# An antibody Fv against a KTSC domain, change by change

The starting design was an antibody Fv set against a KTSC domain-containing protein from Methanomicrobiales. All structures and outcomes here were computed, not measured.

Target: MSQQRTGSTGIRSIGYDPTTKALLVICESGDAYRYAGITKEVYENLIAAPSRDRFVRESIQGRYPREKYPCMAVGEDV

Starting design: VH: QITLKESGPTLVKPTQTLTLTCTFSGFSLSTFALGVSWIRQPPGKALEWLASIYSDDHKLYNPSLKSRLTVTKDTSKNQVVLTMTNMDPVDTATYYCAREDGGIFDYWGQGTLVTVSS VL: DIQMTQSPSSLSTSVGDRVTITCRASQDIYKNLAWYQQKPGKAPKLLIYDATSLQSGVASRFSGSGSGTDFTFTISSLQPEDVATYFCQQSDNDFRTFGQGTKLEIK

Predicted structure:
């Protein structure tokens, strides 16, 4: 099957905390998302993927609870 | 050629535990984008997603049924197993397994009708 | 919790007519929506994914549109073999939710 999102969700940066299993994804749009329950194995696969945008879309989005991280949107540290 | 097939009992008594096996071919759960999901449909009613399992053993469950469901896999056998406890006549349905790709179900088994009655 | 509401619940129309079925999500799901066709006694068949993309091997008379909360499925010219129940399904969160279905019949 071929699925492709347009590049509106390009990734600017990624942060990972293995203690809390939290993945922070900051998009080129300025939107920021925090995904819960990301194991170190999943994170390592993401970093090694040919396309991080595609990996997030196909293997993280829709599989893990997420929330928008408001301090990234306004530059406030929470 | 991608195929999936459900197997298990077709008649279960109330309170018993249902165990269904999905055997598939033409793909493997070693591919990170792919999963196998269970969906049921009571006769004449809507589809209801039950559970999904992915290559990294990550699992999702329908929150209204989560306490009754367990999904496991055996990647080397191309099998996924669903267990549903405390069966009731309202659980009478056709049970499908399907390949999940990007959150959608692109290949389905033929389904197996499970009847729960005393 | 994302709920999917289809309209209408049933529809009876003539061969050659344009058919429109809608699906409304209880919250913004972007384009994370699929449409399925199910004929009696058969498993569902995927027709449309990502709200608008036609699955390989699916006839071009089927189409989908929309984003956010309001989605539309269209059969441009109804054929006899299109008699079926149609379901939408969301995958925006870590649950999978189907609409209640729309039963399509020929007059």
């Amino acid at each position: 099957m071929s699925q492709q999102r347009t590049g509106s969700t390009g990734i600017r940066s990624i942060g990972y905390d293995p203690t809390t299993k939290a993945l922070l994804v900051i998009c080129e749009s300025g939107d920021a998302y925090r995904y819960a329950g990301i194991t170190k194995e999943v994170y390592e696969n993401l970093i090694a993927a040919p396309s991080r945008d595609r990996f997030v879309r196909e293997s993280i989005q829709g599989r893990y609870p997420r929330e928008k991280y408001p301090c990234m949107a306004v530059g406030e540290d929470v | 050629q991608i195929t999936l097939k459900e197997s298990g009992p077709t008649l279960v008594k109330p309170t018993q535990t249902l165990t269904l096996t999905c055997t598939f071919s033409g793909f493997s759960l070693s591919t990170f984008a792919l999963g196998v999901s269970w969906i049921r449909q009571p006769p004449g009613k809507a589809l209801e997603w039950l559970a999904s399992i992915y290559s990294d053993d990550h699992k999702l469950y329908n929150p209204s049924l989560k306490s009754r469901l367990t999904v496991t896999k055996d990647t080397s056998k191309n099998q996924v197993v669903l267990t549903m406890t405390n069966m009731d006549p309202v659980d009478t349905a056709t049970y499908y397994c399907a390949r999940e790709d990007g959150g959608i179900f692109d290949y389905w088994g033929q389904g197996t009708l499970v009847t729960v009655s005393s | 919790d994302i709920q999917m509401t289809q309209s209408p619940s049933s529809l009876s129309t003539s061969v050659g007519d344009r058919v429109t079925i809608t699906c409304r999500a209880s919250q913004d799901i972007y384009k994370n929506l699929a449409w399925y066709q199910q004929k009696p006694g058969k498993a569902p068949k995927l027709l449309i994914y990502d709200a608008t993309s036609l699955q390989s091997g699916v006839a071009s008379r089927f189409s989908g549109s929309g984003s956010g909360t309001d989605f539309t499925f269209t059969i441009s010219s109804l054929q006899p073999e299109d008699v079926a129940t149609y379901f939408c399904q969301q995958s925006d969160n870590d649950f999978r939710t189907f609409g209640q279905g729309t039963k399509l019949e020929i007059k």

Binder residues are marked HC (heavy chain) or LC (light chain), and numbering runs sequentially along each chain.

The Fv sat over the target's Q61–P65 loop. HC Y54, H58 and L60 packed around target R63, which also formed hydrogen bonds with the backbones of HC F32 and A33. LC D94 lay against target R63 and Y64, LC R96 bonded to the backbone of target G62, and LC D92 made a salt bridge with target R66.

## Around target R63 and Y64

In round 1, with HC H58S, predicted association with the target deteriorated. The histidine had hydrogen-bonded to the backbone of target R63 while resting against R63 and Y64. Serine is probably too short for either job, and the variant could not be placed reliably.

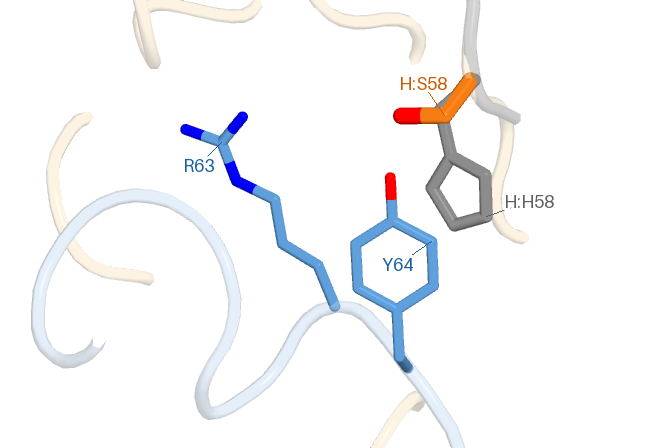
HC H58S laid onto the earlier pose, with the old side chain in gray, the new one in orange, and target R63 and Y64 in blue. In every panel, a dashed line is a polar contact in that particular model; the text follows the consensus of the predictions, so the two can differ.

For round 2's LC D94T variant, binding was expected to be stronger than the incumbent's. Threonine kept the packing on target R63 and Y64 and added P65, whose nonpolar ring may suit its methyl group. The change was carried forward, although HC D101 and I104 lost touch with target M1 and LC D92 lost its backbone bond to target Q61.

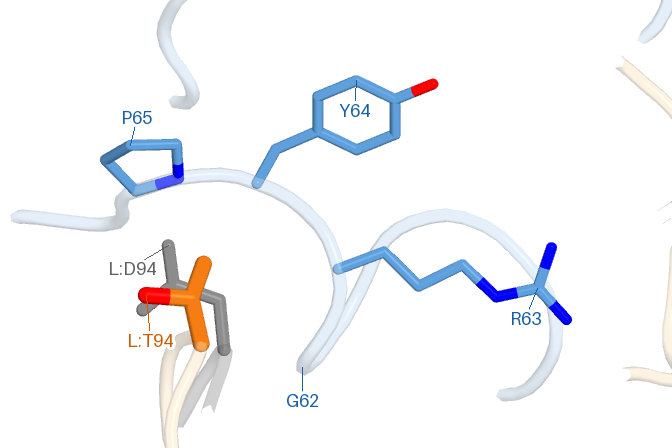
LC D94T beside target G62, R63, Y64 and P65.

## CDR-H3 and the edges of the target loop

Round 3, HC G102H, greatly weakened predicted affinity. The glycine had only grazed target R5 and E58, and the variant had no dependable pose. This turn of CDR-H3 may need glycine's flexibility or lack room for a ring.

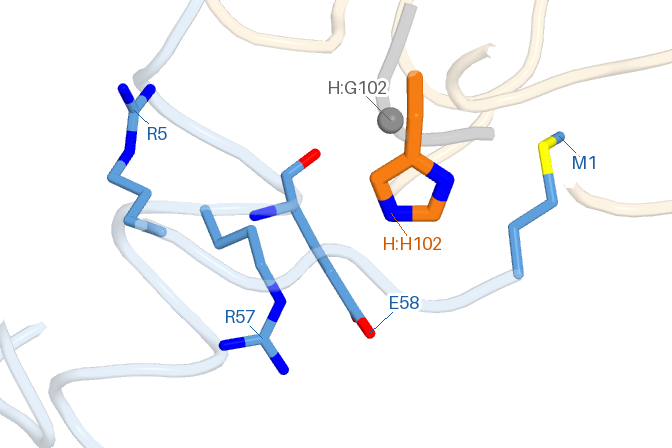
HC G102H with target M1, R5, R57 and E58.

With HC Y54R + LC K31H + LC N93T in round 4, the incumbent remained by far the better predicted binder. HC Y54 had packed on target R63, LC N93 had bonded to the backbone of target R66, and LC K31 had no regular partner. An arginine beside target R63 could be repelled, but no trustworthy structure emerged and the changes cannot be judged separately.

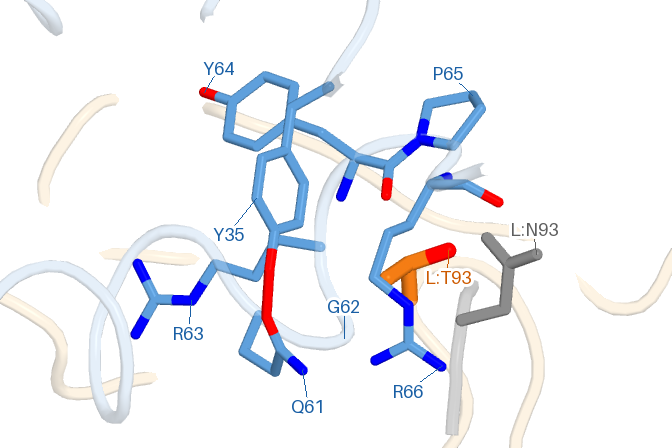
LC N93T overlaid on the earlier pose, with target Y35 and Q61 through R66.

## Facing target G62 and R63

Modelled binding, given HC L60V in round 5, dropped sharply. Leucine had lain against target R63, and the variant's placement was uncertain. Valine is also hydrophobic, but it is shorter and branches nearer the backbone, so reach and shape probably mattered.

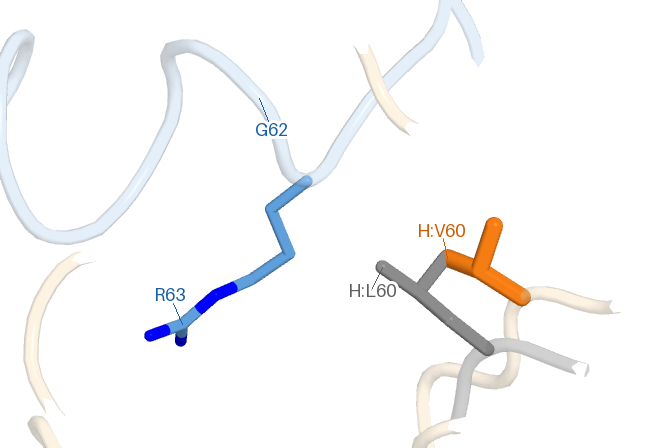
HC L60V next to target G62 and R63.

When round 6 introduced LC R96D, binding was predicted to weaken greatly. Arginine had donated a hydrogen bond to the backbone of target G62. Aspartate is much shorter and normally cannot donate one, which may be why no clear binding mode appeared.

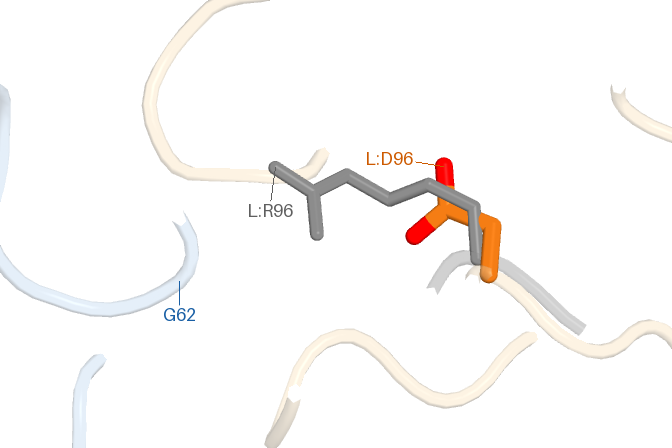
LC R96D laid onto the earlier pose, with target G62.

With HC L60Y + HC D101M in round 7, computed association deteriorated badly. The pair replaced both the leucine on target R63 and an aspartate whose backbone bonded to target R5. Methionine removed a negative charge near target E58, in principle a relief, while tyrosine may have crowded R63. Without a reliable pose, neither effect could be confirmed.

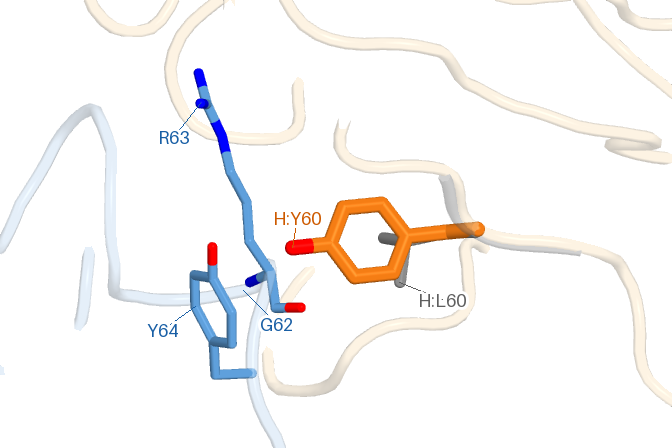
HC L60Y superimposed on the earlier pose, with target G62, R63 and Y64.

## Toward target R5, R57 and E58

For round 8's HC G102Q + LC Y49D, expected binding was weaker than the incumbent's. Glutamine packed against target R57 and E58, more contact than glycine had offered, but LC D49 gave up the tyrosine's packing on target R5. The Fv also shifted, and LC N93 lost its bond to target R66. The losses apparently outweighed the gain.

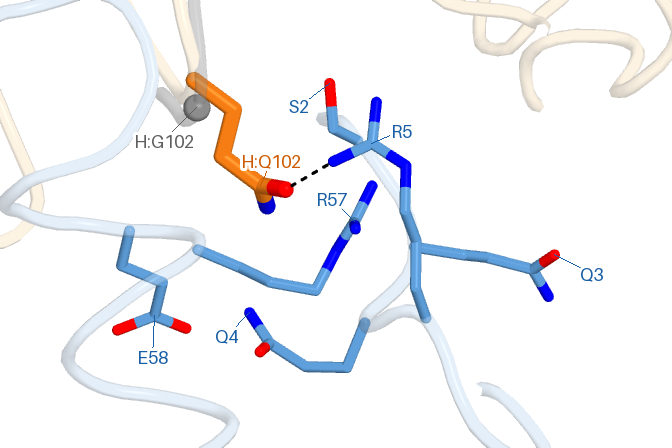
HC G102Q with target S2 through R5, R57 and E58.

Round 9, LC K31D, improved predicted affinity and joined the incumbent. Neither lysine nor aspartate touched the target consistently, so direct contacts do not explain the result. One possibility is longer-range attraction, since an acid should suit a surface bearing target R5 and R57 better than a base.

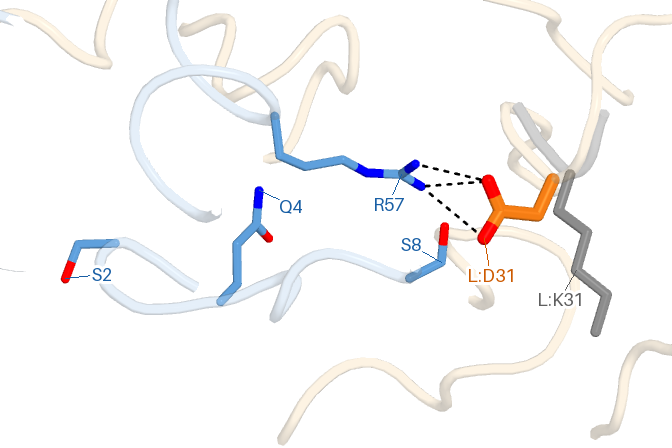
LC K31D with target S2, Q4, S8 and R57.

## Both sides of target Y64

With HC H58V in round 10, the incumbent stayed well ahead as a predicted binder. Valine still packed on target Y64 but could not make histidine's hydrogen bond to the R63 backbone. Elsewhere, LC D92 regained its bond to target Q61 while LC N93 lost its bond to target R66. Together with the serine result, this suggests the position needs a polar group with enough reach.

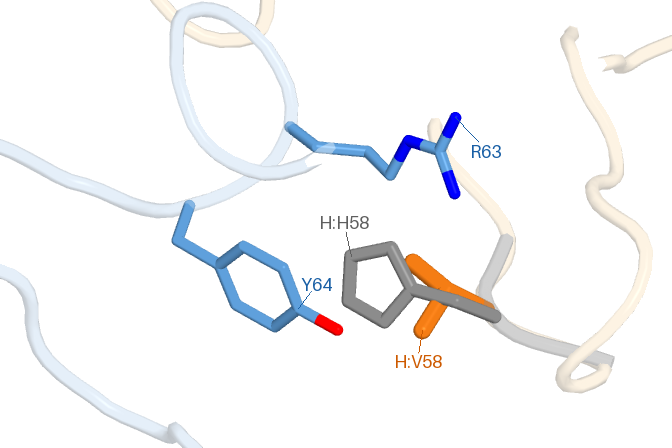
HC H58V beside target R63 and Y64.

Computed binding, given HC Y54F + LC Q55E + LC T94S in round 11, fell steeply. HC Y54 had contacted target R63, LC Q55 target M1, and LC T94 target R63 through P65. Losing a hydroxyl, turning an amide into an acid and trimming a methyl all look mild, yet together they left no credible pose. Which mattered most is unknown.

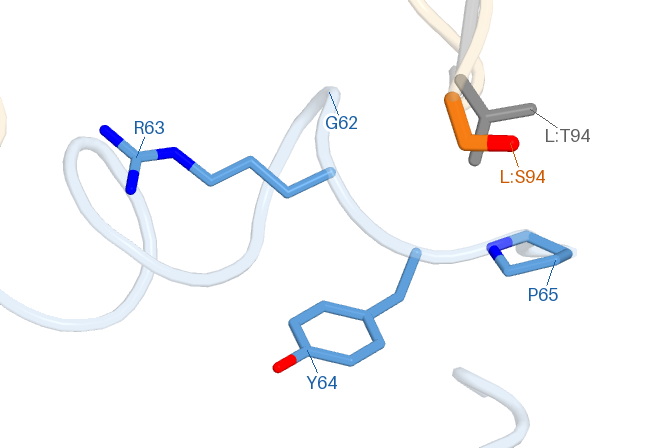
LC T94S with target G62, R63, Y64 and P65.

## The light chain at target R5 and R66

When round 12 introduced LC D31F + LC D50W + LC D92W, binding was predicted to weaken severely. LC D50 had formed a salt bridge with target R5 and LC D92 with target R66, while LC D31 had no stable contact. The variant could not be positioned with confidence, plausibly because bulky neutral rings replaced acids facing a basic surface.

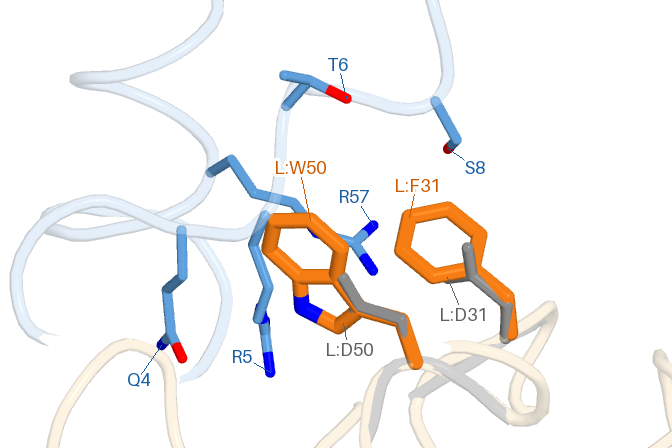
LC D50W and LC D31F laid onto the earlier pose, with target Q4, R5, T6, S8 and R57.

With HC Y54D + LC Y30V in round 13, modelled association deteriorated greatly. The tyrosines had rested against target R63 and R66 respectively, and no convincing pose survived their removal. Aromatic rings give arginine a broad surface to lie on, and an acid near target R63 apparently could not offset the combined loss.

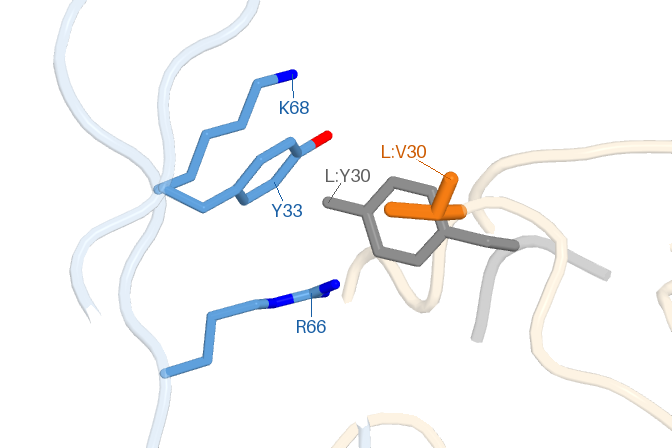
LC Y30V with target Y33, R66 and K68.

For round 14's LC D50Y + LC N93D, binding was expected to be stronger than the incumbent's, and both changes were kept. LC Y50 gave up the salt bridge to target R5 but packed on both R5 and R57. LC D93 lost the bond to the target R66 backbone and merely brushed G62. Meanwhile, LC Y49 gained a hydrogen bond to target Q3, and LC D92 recovered its bond to target Q61. The new contacts may have repaid the losses, though neither change was tried alone.

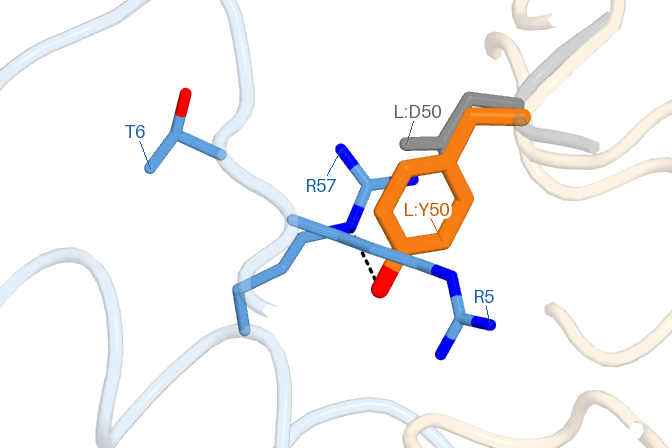
LC D50Y with target R5, T6 and R57.

## The CDR3 loops at target E58 and P65

Round 15, HC D101E + HC I104R + LC T94E, improved predicted affinity and became the incumbent. HC I104 had only skimmed target R5, whereas arginine formed a salt bridge with target E58. HC E101 stayed near that same acid, and LC E94 packed on target Y64 and P65 but no longer R63. The pose shifted, and LC Y49 lost its bond to target Q3. The salt bridge is a plausible contributor, but the credit belongs to the set.

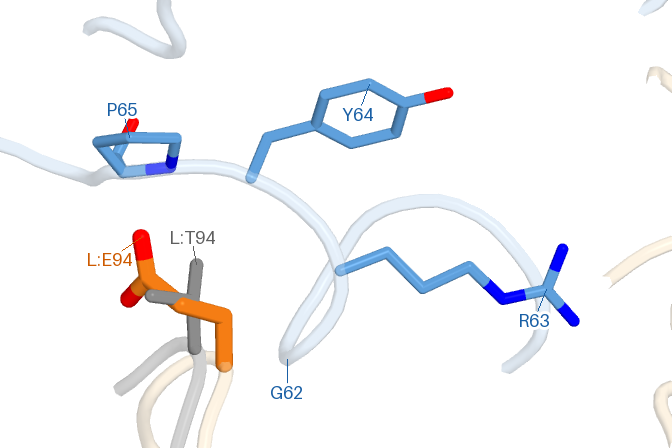
LC T94E beside target G62, R63, Y64 and P65.

## The whole interface

The round 15 design ranked best overall, with predicted binding far better than the start's and a confidently modelled interface. It carried HC D101E + HC I104R + LC K31D + LC D50Y + LC N93D + LC D94E. In its pose, LC D31 formed a salt bridge with target R57, LC D28 paired with target R5, and LC Y50 packed on target R57 while hydrogen-bonding to E58.

Final design: VH: QITLKESGPTLVKPTQTLTLTCTFSGFSLSTFALGVSWIRQPPGKALEWLASIYSDDHKLYNPSLKSRLTVTKDTSKNQVVLTMTNMDPVDTATYYCAREEGGRFDYWGQGTLVTVSS VL: DIQMTQSPSSLSTSVGDRVTITCRASQDIYDNLAWYQQKPGKAPKLLIYYATSLQSGVASRFSGSGSGTDFTFTISSLQPEDVATYFCQQSDDEFRTFGQGTKLEIK

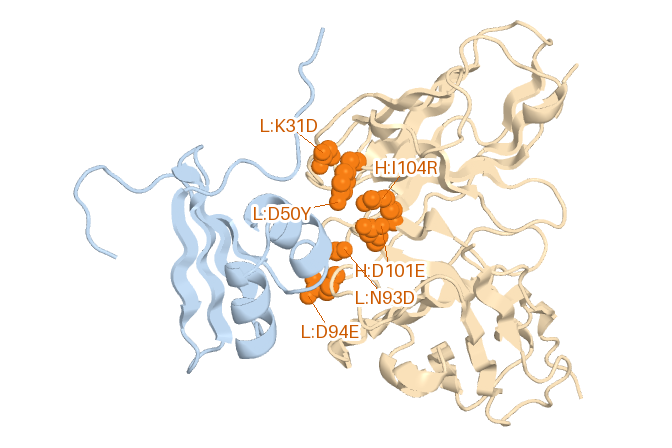
The final complex, with the target in pale blue, the binder in pale orange, and side chains that differ from the start as orange spheres.

## What this target wants

The predictions favor a close fit around target R63: tyrosine at HC 54, a hydrogen-bonding histidine at HC 58 and leucine at HC 60, with HC F32 against target V42, N45 and F55. Along the same loop, they favor a long donor at LC 96 for target G62 and a side chain at LC 94 that reaches target P65.

Around that core, they favor complementary chemistry: acids at LC 31 and LC 92 for target R57 and R66, tyrosine at LC 50, and arginine at HC 104 for target E58. Of these outer positions, only LC 31 was tested alone. The predictions argue against shortening HC H58 or L60, reversing the charge of LC R96, enlarging HC G102, or replacing the light chain's acids wholesale with large aromatics.